Tuning a minibinder against a flatworm laminin domain

Our target is a laminin N-terminal domain-containing protein from the flatworms, Platyhelminthes, and the sequence may cover just one domain of it.

Here is the target: MFVCLKLAVLTALVLQKTNGIPYTGYSYEPDFLDMDPDSILEENAIITTNATCGVNRREYYCRLVEHADGALLYRKPIRDKRQTITYRQPVREKLTQPQSYRDPSGHWIQCSFCDDRDPLLRHPIEYVLRGESNLWWQSPSLAEGLKYHSVTITMDFTQVYQIVYVLLRMGDSPRPANWILERSLDGVNYKPWVFFAESEYDCKRLYQPLLDSPLTVTSGPRPWKLEDDEVFCTTFYSQPQALQSGEIIITLSLDRSSTLSGPAGLERAISAKLIDFLSARFVRLRFQKLQTLSGDWMAMPNQLDSSVYNRYYYSIRTIKVGGKCLCNSHANRCEQRVVDGVPRAICVCQHNTCGSNCEICCPMFNQQLWRPGRVCEGR

The site combines an acidic loop, a patch of strands bearing hydrophobic and charged side chains, and another loop that presents a tryptophan. Against it we place a 68-residue minibinder with two helices.

Here is the starting design: GSGMSRRERLVQLDHEFSVKLVYIMIAIQDKLRANKGTPTEEEKEAAREEYRRRKAEAKAEHQRKRRQ

This is the structural model for those sequences.
């Protein structure tokens, strides 16, 4: 068993024991995924979005099989071999299940309805936190308006955590082309973590102006090395090829300056920059442009089936967020407690500290000013 | 030049390692949640031990791959 407290004590307390005060912070090895398995941030998140299909009216939508990430799951439906392939859209009143047809260009199209008032046809944002493979959130399609390129999803974890990773499992629809993963402490002022774009040109045109420093652009899932608070733009996830299981995985702390460098045994005054960069109560996805399978098709609509816009919408099956309690280096774990009907992670405070985040010295232990990691001394 | 090819390989290996750790964590969390109720302290500790074990194995394999 490797305990984070033991590692920090071995490394930092040996160097600092001459003072009698441990200032090491978290007592764990320097890694980005030192998380507690029973800390599931998304399970108790309050999630919202500004756009969901079928809220205003029952909405017709279609799925193009080539959008799906698994050929076996989304191959043309098994039908009697005598059933013909048709080149027509399914009629609205027959759809409580997917129906299939072949469009004039030879692609398989599966169509259905979205209706938020029908339990069998609704796709609300809350479904992404359920962990069930047959549930997903869906935005209105572009047939409902080109404004639906722009969609925002916000998660409120009700307290600040140090976020380690964000995972998205996308549905059977086009990938987001241009979008931003953002963080916030107050739900109003957001800062970016990662920019996503379909090209280096879009990275520079759309996202470089939002930064004071040069924007690193990569075609891989992440750059070679990152400063602790560096934001980058990647084109990796905005490619037309399906990702395995439609997954987008962003690890926020890997390969940052504080987590890579330093003498052996000094891992681990995590810099103030890195702590600030990883700290969030709110996580926001700001989709700005859907990826089209064929730009030529969207550019020449008179050559395509008029239902093409019914195929373009966002869909997400699952959002998972991994993180750690923020305990000011006075605790190595948290406990879930319900406070006023709201689940909350409460630090199991050490060092004679008190508060949900160990942010003060307990009464009778305030001989010195509180600071991160320092044992509070009594009278 | 040739440093870029080596750097690209190491980026890919590090990415694959981080993704593997995320999958390990998710698999353990899914098992912990399978009972629909609140996990017992024994179940939580077993999950922590399993994560530490699988993480150590993945880290050792990753370090071996980085050394070639």
């Amino acid at each position: 068993m490797f305990v984070c407290l033991k590692l920090a004590v071995l490394t930092a307390l040996v160097l600092q024991k001459t003072n009698g005060i441990p200032y090491t912070g978290y007592s764990y090895e320097p890694d980005f995924l030192d998380m507690d398995p029973d800390s599931i941030l998304e399970e108790n998140a309050i999630i919202t979005t500004n756009a969901t299909c079928g809220v205003n009216r029952r909405e017709y939508y279609c799925r193009l099989v080539e959008h799906a990430d698994g050929a076996l799951l989304y191959r043309k439906p098994i039908r009697d071999k005598r059933q013909t392939i048709t080149y027509r859209q399914p009629v609205r009143e027959k759809l409580t299940q997917p129906q299939s047809y072949r469009d004039p260009s030879g692609h398989w199209i599966q169509c259905s309805f979205c209706d938020d008032r029908d339990p069998l046809l609704r796709h609300p944002i809350e479904y992404v936190l359920r962990g069930e493979s047959n549930l997903w959130w869906q935005s209105p399609s572009l047939a409902e308006g080109l404004k639906y390129h722009s969609v925002t999803i916000t998660m409120d974890f009700t307290q600040v955590y140090q976020i380690v990773y964000v995972l998205l499992r996308m549905g059977d629809s086009p990938r987001p082309a241009n979008w931003i993963l953002e963080r916030s402490l107050d739900g109003v002022n957001y800062k970016p973590w990662v920019f996503f774009a379909e090209s280096e040109y879009d990275c520079k045109r759309l996202y470089q102006p939002l930064l004071d420093s040069p924007l690193t652009v990569t075609s891989g899932p992440r750059p070679w090395k990152l400063e602790d608070d560096e934001v980058f733009c990647t084109t990796f996830y905005s490619q037309p090829q399906a990702l395995q299981s439609g997954e987008i995985i962003i690890t926020l702390s890997l390969d940052r300056s504080s987590t890579l460098s330093g003498p052996a045994g000094l891992e681990r005054a995590i810099s103030a920059k890195l702590i600030d960069f990883l700290s969030a109560r709110f996580v926001r996805l700001r989709f700005q442009k859907l990826q089209t399978l064929s730009g030529d098709w969207m550019a020449m609509p008179n050559q395509l089936d008029s239902s093409v816009y019914n195929r373009y919408y966002y869909s997400i099956r699952t959002i998972k967020v991994g993180g750690k309690c923020l305990c000011n280096s006075h605790a190595n774990r948290c406990e879930q407690r319900v406070v006023d009907g709201v689940p909350r992670a409460i630090c199991v405070c050490q060092h004679n500290t008190c508060g949900s985040n160990c942010e003060i010295c307990c009464p009778m232990f305030n001989q010195q000013l509180w600071r991160p990691g320092r044992v509070c001394e009594g009278r | 030049g040739s440093g870029m090819s080596r750097r690209e390989r190491l980026v890919q290996l590090d990415h694959e390692f981080s993704v593997k750790l995320v999958y390990i964590m998710i698999a353990i969390q899914d098992k912990l949640r399978a009972n629909k109720g609140t996990p017992t302290e024994e179940e939580k500790e077993a999950a922590r031990e399993e994560y530490r074990r699988r993480k150590a194995e993945a880290k050792a394999e990753h370090q071996r791959k980085r050394r070639q």

No affinity experiment backs what follows: the structures and binding outcomes are all predictions. We compare each mutant with the best design so far, which we call the reference.

We begin by changing binder arginine 52 to aspartate. The arginine sits on the second helix and has no consistent partner on the target. For this mutant, predicted affinity holds steady. The aspartate finds no partner either, and although a few contacts rearrange elsewhere, the charge here seems to matter little. We keep the starting design.

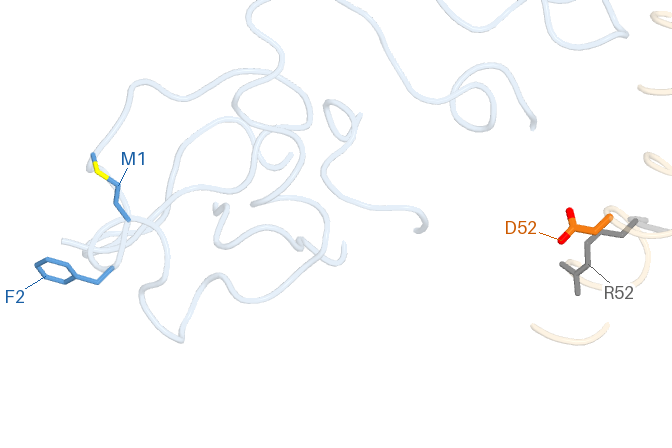
Arginine 52 to aspartate, with the old side chain in gray, the new one in orange, and target Met1 and Phe2 in blue. Each close-up shows one of several predicted models, with close polar atoms joined by dashes; only those that persist from model to model count as bonds in the text.

On the first helix, we take leucine 21 to proline. This leucine makes no lasting contact with the target in the reference. The binding outlook is likely negative. Proline makes no contact either, but the binder shifts, and its Arg7 and Leu10 come away from target Trp224. Proline lacks the backbone hydrogen that a helix needs, so it probably distorts the main binding helix. Leucine stays.

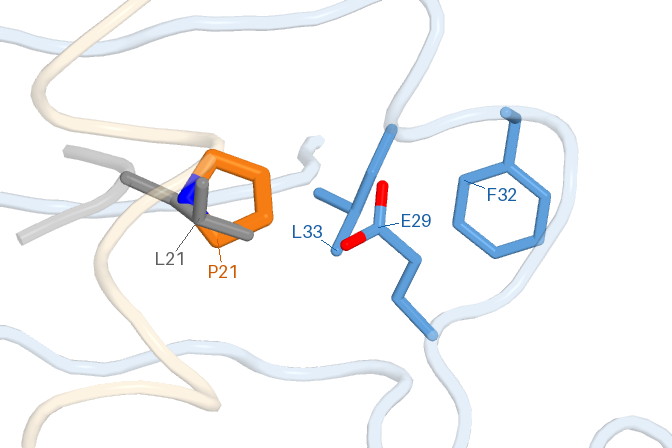
Leucine 21 to proline, shown with target Glu29, Phe32 and Leu33.

Now consider tyrosine 51 to leucine, on the second helix, where the tyrosine only grazes target Met35 and Pro37. The affinity prediction comes back flat. Leucine rests against Pro37, suggesting that another hydrophobic side chain can serve beside this loop. With no clear gain, we retain tyrosine.

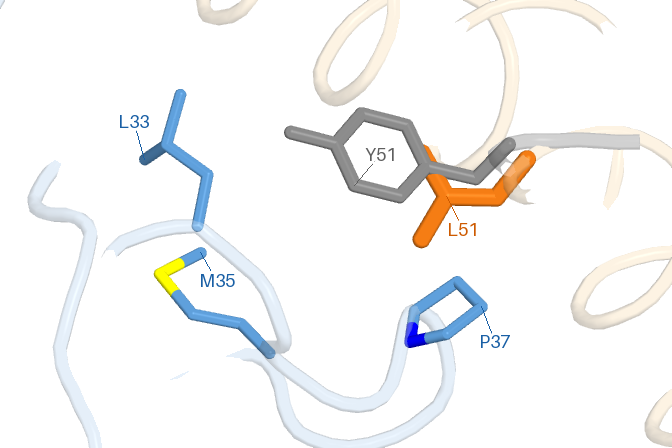
Tyrosine 51 to leucine, shown with target Leu33, Met35 and Pro37.

We make a change to the first helix: serine 18 to threonine. The serine lies against target Thr251 and Leu254. The computed outcome for binding is essentially no change. Threonine keeps both neighbors and also reaches target Leu33. Its extra methyl group apparently fits without adding much, and the reference stands.

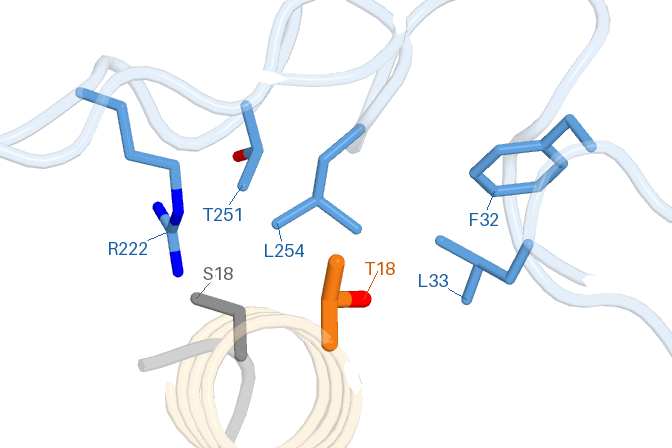
Serine 18 to threonine, shown with target Leu33, Arg222, Thr251 and Leu254.

One turn along, we change valine 22 to alanine. The valine sits against Tyr165 and Ile249 on the target's strands. This mutation likely makes a tighter binder than the reference. Alanine touches only Tyr165, but binder Ser18 gains a hydrogen bond to target Thr251, while binder Asp14 and His15 meet target Leu260 and Arg222, respectively. A couple of other contacts drop away. The smaller side chain plausibly lets the helix settle more comfortably onto the strands. This mutant becomes the reference.

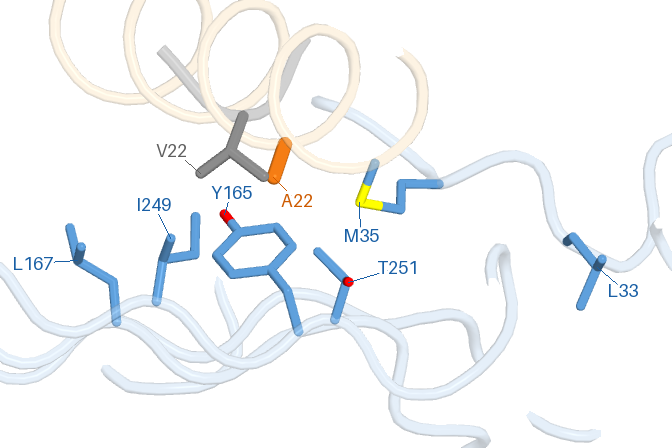
Valine 22 to alanine, shown with target Tyr165, Leu167, Ile249 and Thr251.

Back on the second helix, we try tyrosine 51 to aspartate. In the current reference, the tyrosine hydrogen-bonds to target Asp34 and lies against both Asp34 and Pro37. For this mutant, predicted affinity declines sharply. No reliable bound arrangement emerges, so we have no new contacts to inspect. Since leucine is tolerated here in the starting design, the trouble probably goes beyond losing the ring: aspartate removes hydrophobic surface and brings negative charge toward an already acidic loop. We keep tyrosine.

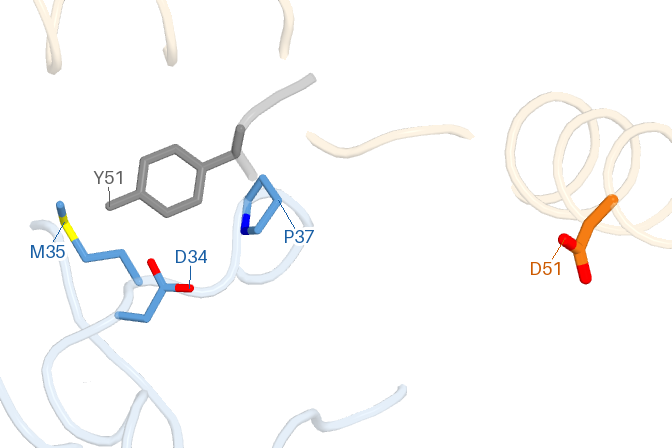
Tyrosine 51 to aspartate, laid onto the reference's pose, with target Asp34, Met35 and Pro37.

Next comes valine 19 to isoleucine, on the first helix, where the valine leans on target Ile249. The binding outlook is likely neutral. Isoleucine meets the same residue and the other contacts stay as they are, so the added carbon seems to find nothing useful to do. Valine remains.

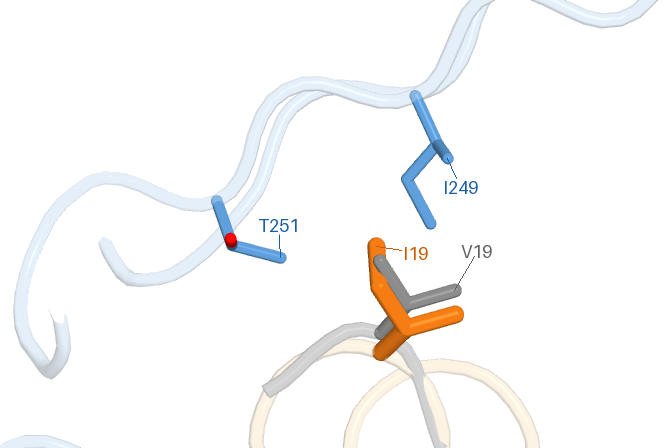
Valine 19 to isoleucine, shown with target Ile249 and Thr251.

Further along that helix, we take methionine 25 to histidine. The methionine lies along Met35, Asp36 and Pro37 of the target's acidic loop. The affinity prediction points up. Histidine still rests on Met35 and Pro37, hydrogen-bonds to the backbone of Asp36, and both touches and hydrogen-bonds to target Tyr165. Binder Phe17 also meets target Leu33, and binder Tyr51 meets Met35. The likely advantage is that a flat ring with two nitrogens can fill this space while linking loop and strand through hydrogen bonds. This is our new reference, carrying both Ala22 and His25.

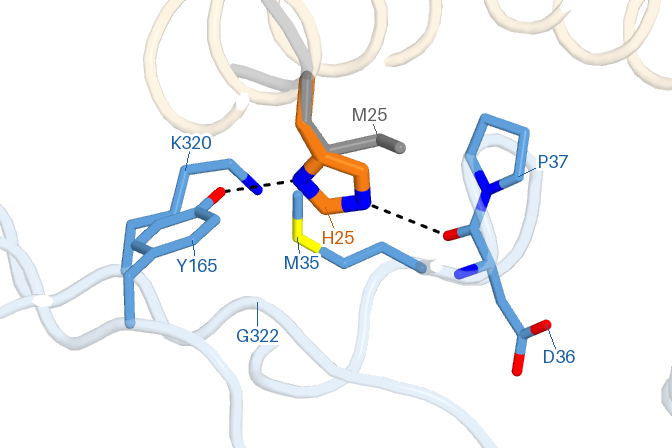
Methionine 25 to histidine, shown with target Met35, Asp36, Pro37 and Tyr165.

Near the start of the first helix, we change glutamate 8 to glutamine. The glutamate just brushes target Trp224. The modelled outcome for binding is no real change. Glutamine sits more fully against the tryptophan, but this contact at the edge of the site appears to be worth little. We leave the mutation behind.

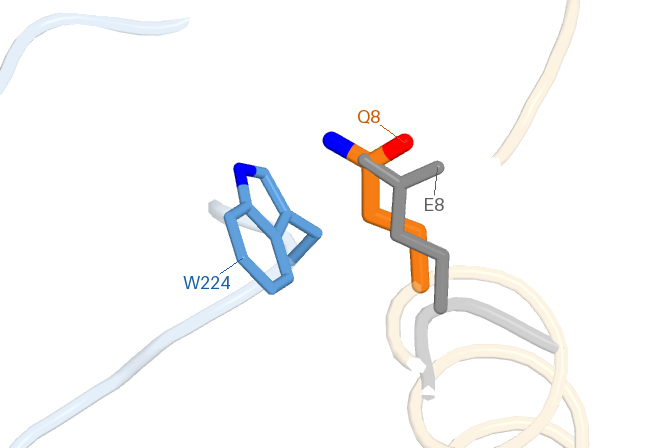
Glutamate 8 to glutamine, shown with target Trp224.

We return to the middle of that helix with alanine 22 to tyrosine. The alanine rests on target Tyr165. This mutation likely makes a far looser binder than the reference. The new ring touches target Phe32, Val164, Tyr165, Thr251 and Leu254, and hydrogen-bonds to Ser253. Yet the binder shifts, losing the hydrogen bonds from its Ser18 to target Thr251 and from its Gln29 to the backbone of target Asp36. Alanine, valine and tyrosine fare progressively worse as they grow, which suggests that bulk here unseats the helix, however many neighbors the side chain acquires. Alanine stays.

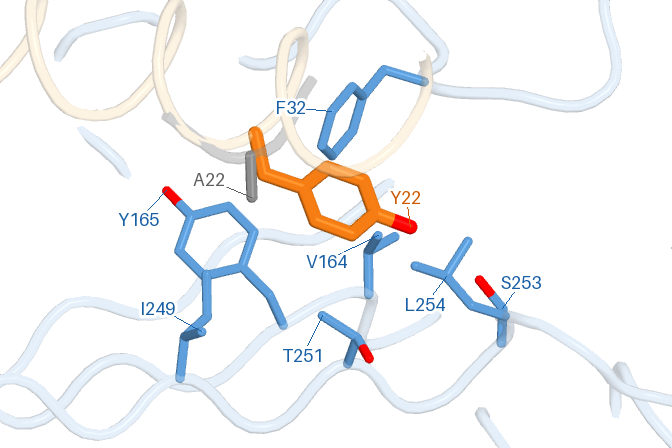
Alanine 22 to tyrosine, shown with target Phe32, Val164, Tyr165, Thr251, Ser253 and Leu254.

Now take lysine 59 to leucine, late in the second helix, where the lysine has no regular contact with the target. For this mutant, computed affinity holds steady. Leucine likewise stays out of the interface. The binder loses contacts with target Leu33 at no evident cost, which the contacts alone do not explain. The reference is unchanged.

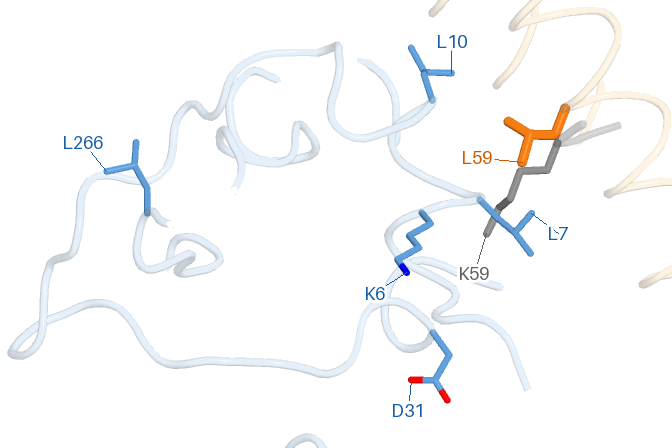
Lysine 59 to leucine, shown with target Lys6, Leu7, Leu10, Asp31 and Leu266.

In the binder's opening loop, we try methionine 4 to leucine. The methionine has no settled target partner. The binding outlook is likely neutral. Leucine reaches target Trp224, so once again an extra contact with that ring seems to buy little. We keep methionine.

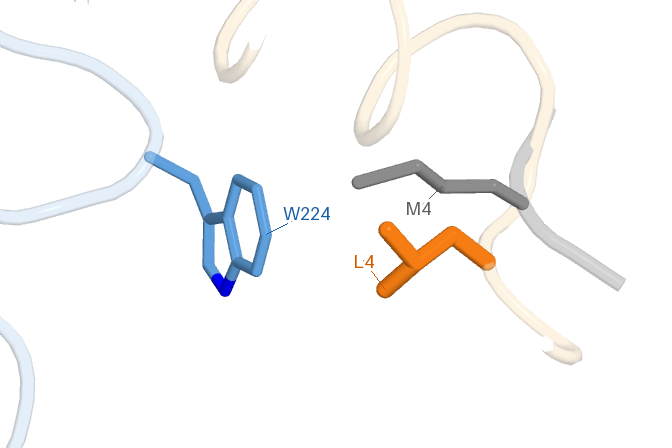
Methionine 4 to leucine, shown with target Trp224.

On the second helix, we change alanine 47 to isoleucine. The alanine only skims target Pro37. The affinity prediction reads flat. Isoleucine forms no stable contact of its own. Around it, binder Leu32 gains contact with Pro37 as His25 loses it, among other exchanges that may roughly cancel. We retain alanine.

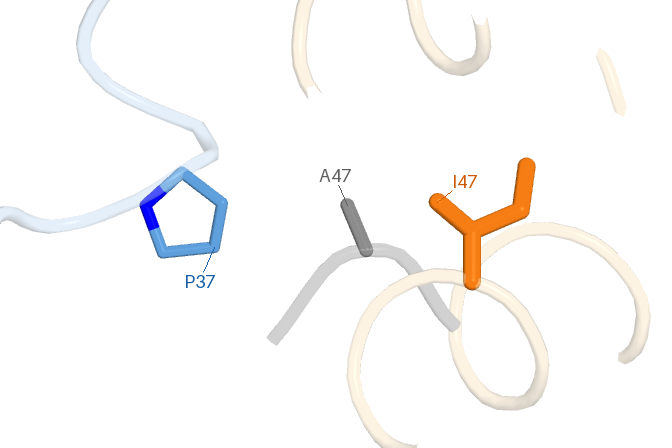
Alanine 47 to isoleucine, shown with target Pro37.

The best design overall therefore carries two mutations, valine 22 to alanine and methionine 25 to histidine. It is predicted to bind better than the start, and its interface is modelled with confidence.

Here is its sequence: GSGMSRRERLVQLDHEFSVKLAYIHIAIQDKLRANKGTPTEEEKEAAREEYRRRKAEAKAEHQRKRRQ

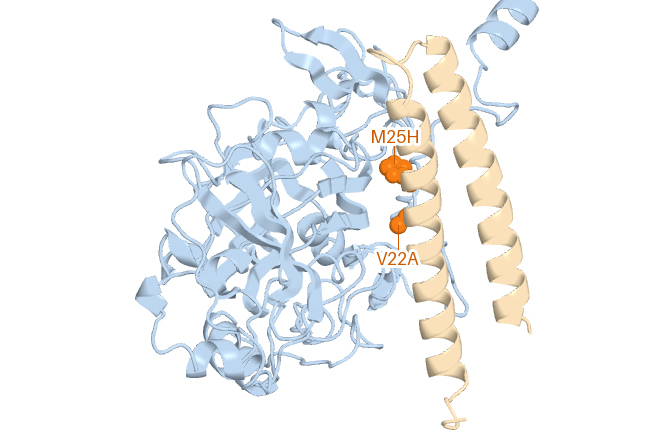
The final complex, with the target in pale blue, the binder in pale orange, and the mutated side chains, Ala22 and His25, as orange spheres.

So what does this target want? The predictions favor a first helix seated on the strands, with a small side chain at position 22 and, at 25, a ring such as histidine that can hydrogen-bond to both target Tyr165 and the acidic loop. Around them, a small hydroxyl side chain suits position 18, and binder Ile26 provides hydrophobic contact with target Tyr165 and Leu167. A hydrophobic side chain at 51 lets the second helix cover target Pro37.

Polar contacts complete the modelled interface, though these positions, like 26, go untested here. Binder Tyr23 hydrogen-bonds to target Glu247, binder Gln29 holds the acidic loop's backbone, and binder Asp30 pairs with target Arg169. The binder's Arg33, Arg48 and Lys55 answer the target's negative charges.

The predictions disfavor bulk at 22, proline within the binding helix, and aspartate at 51 facing the acidic loop, and they give little reward for extra contacts out at target Trp224.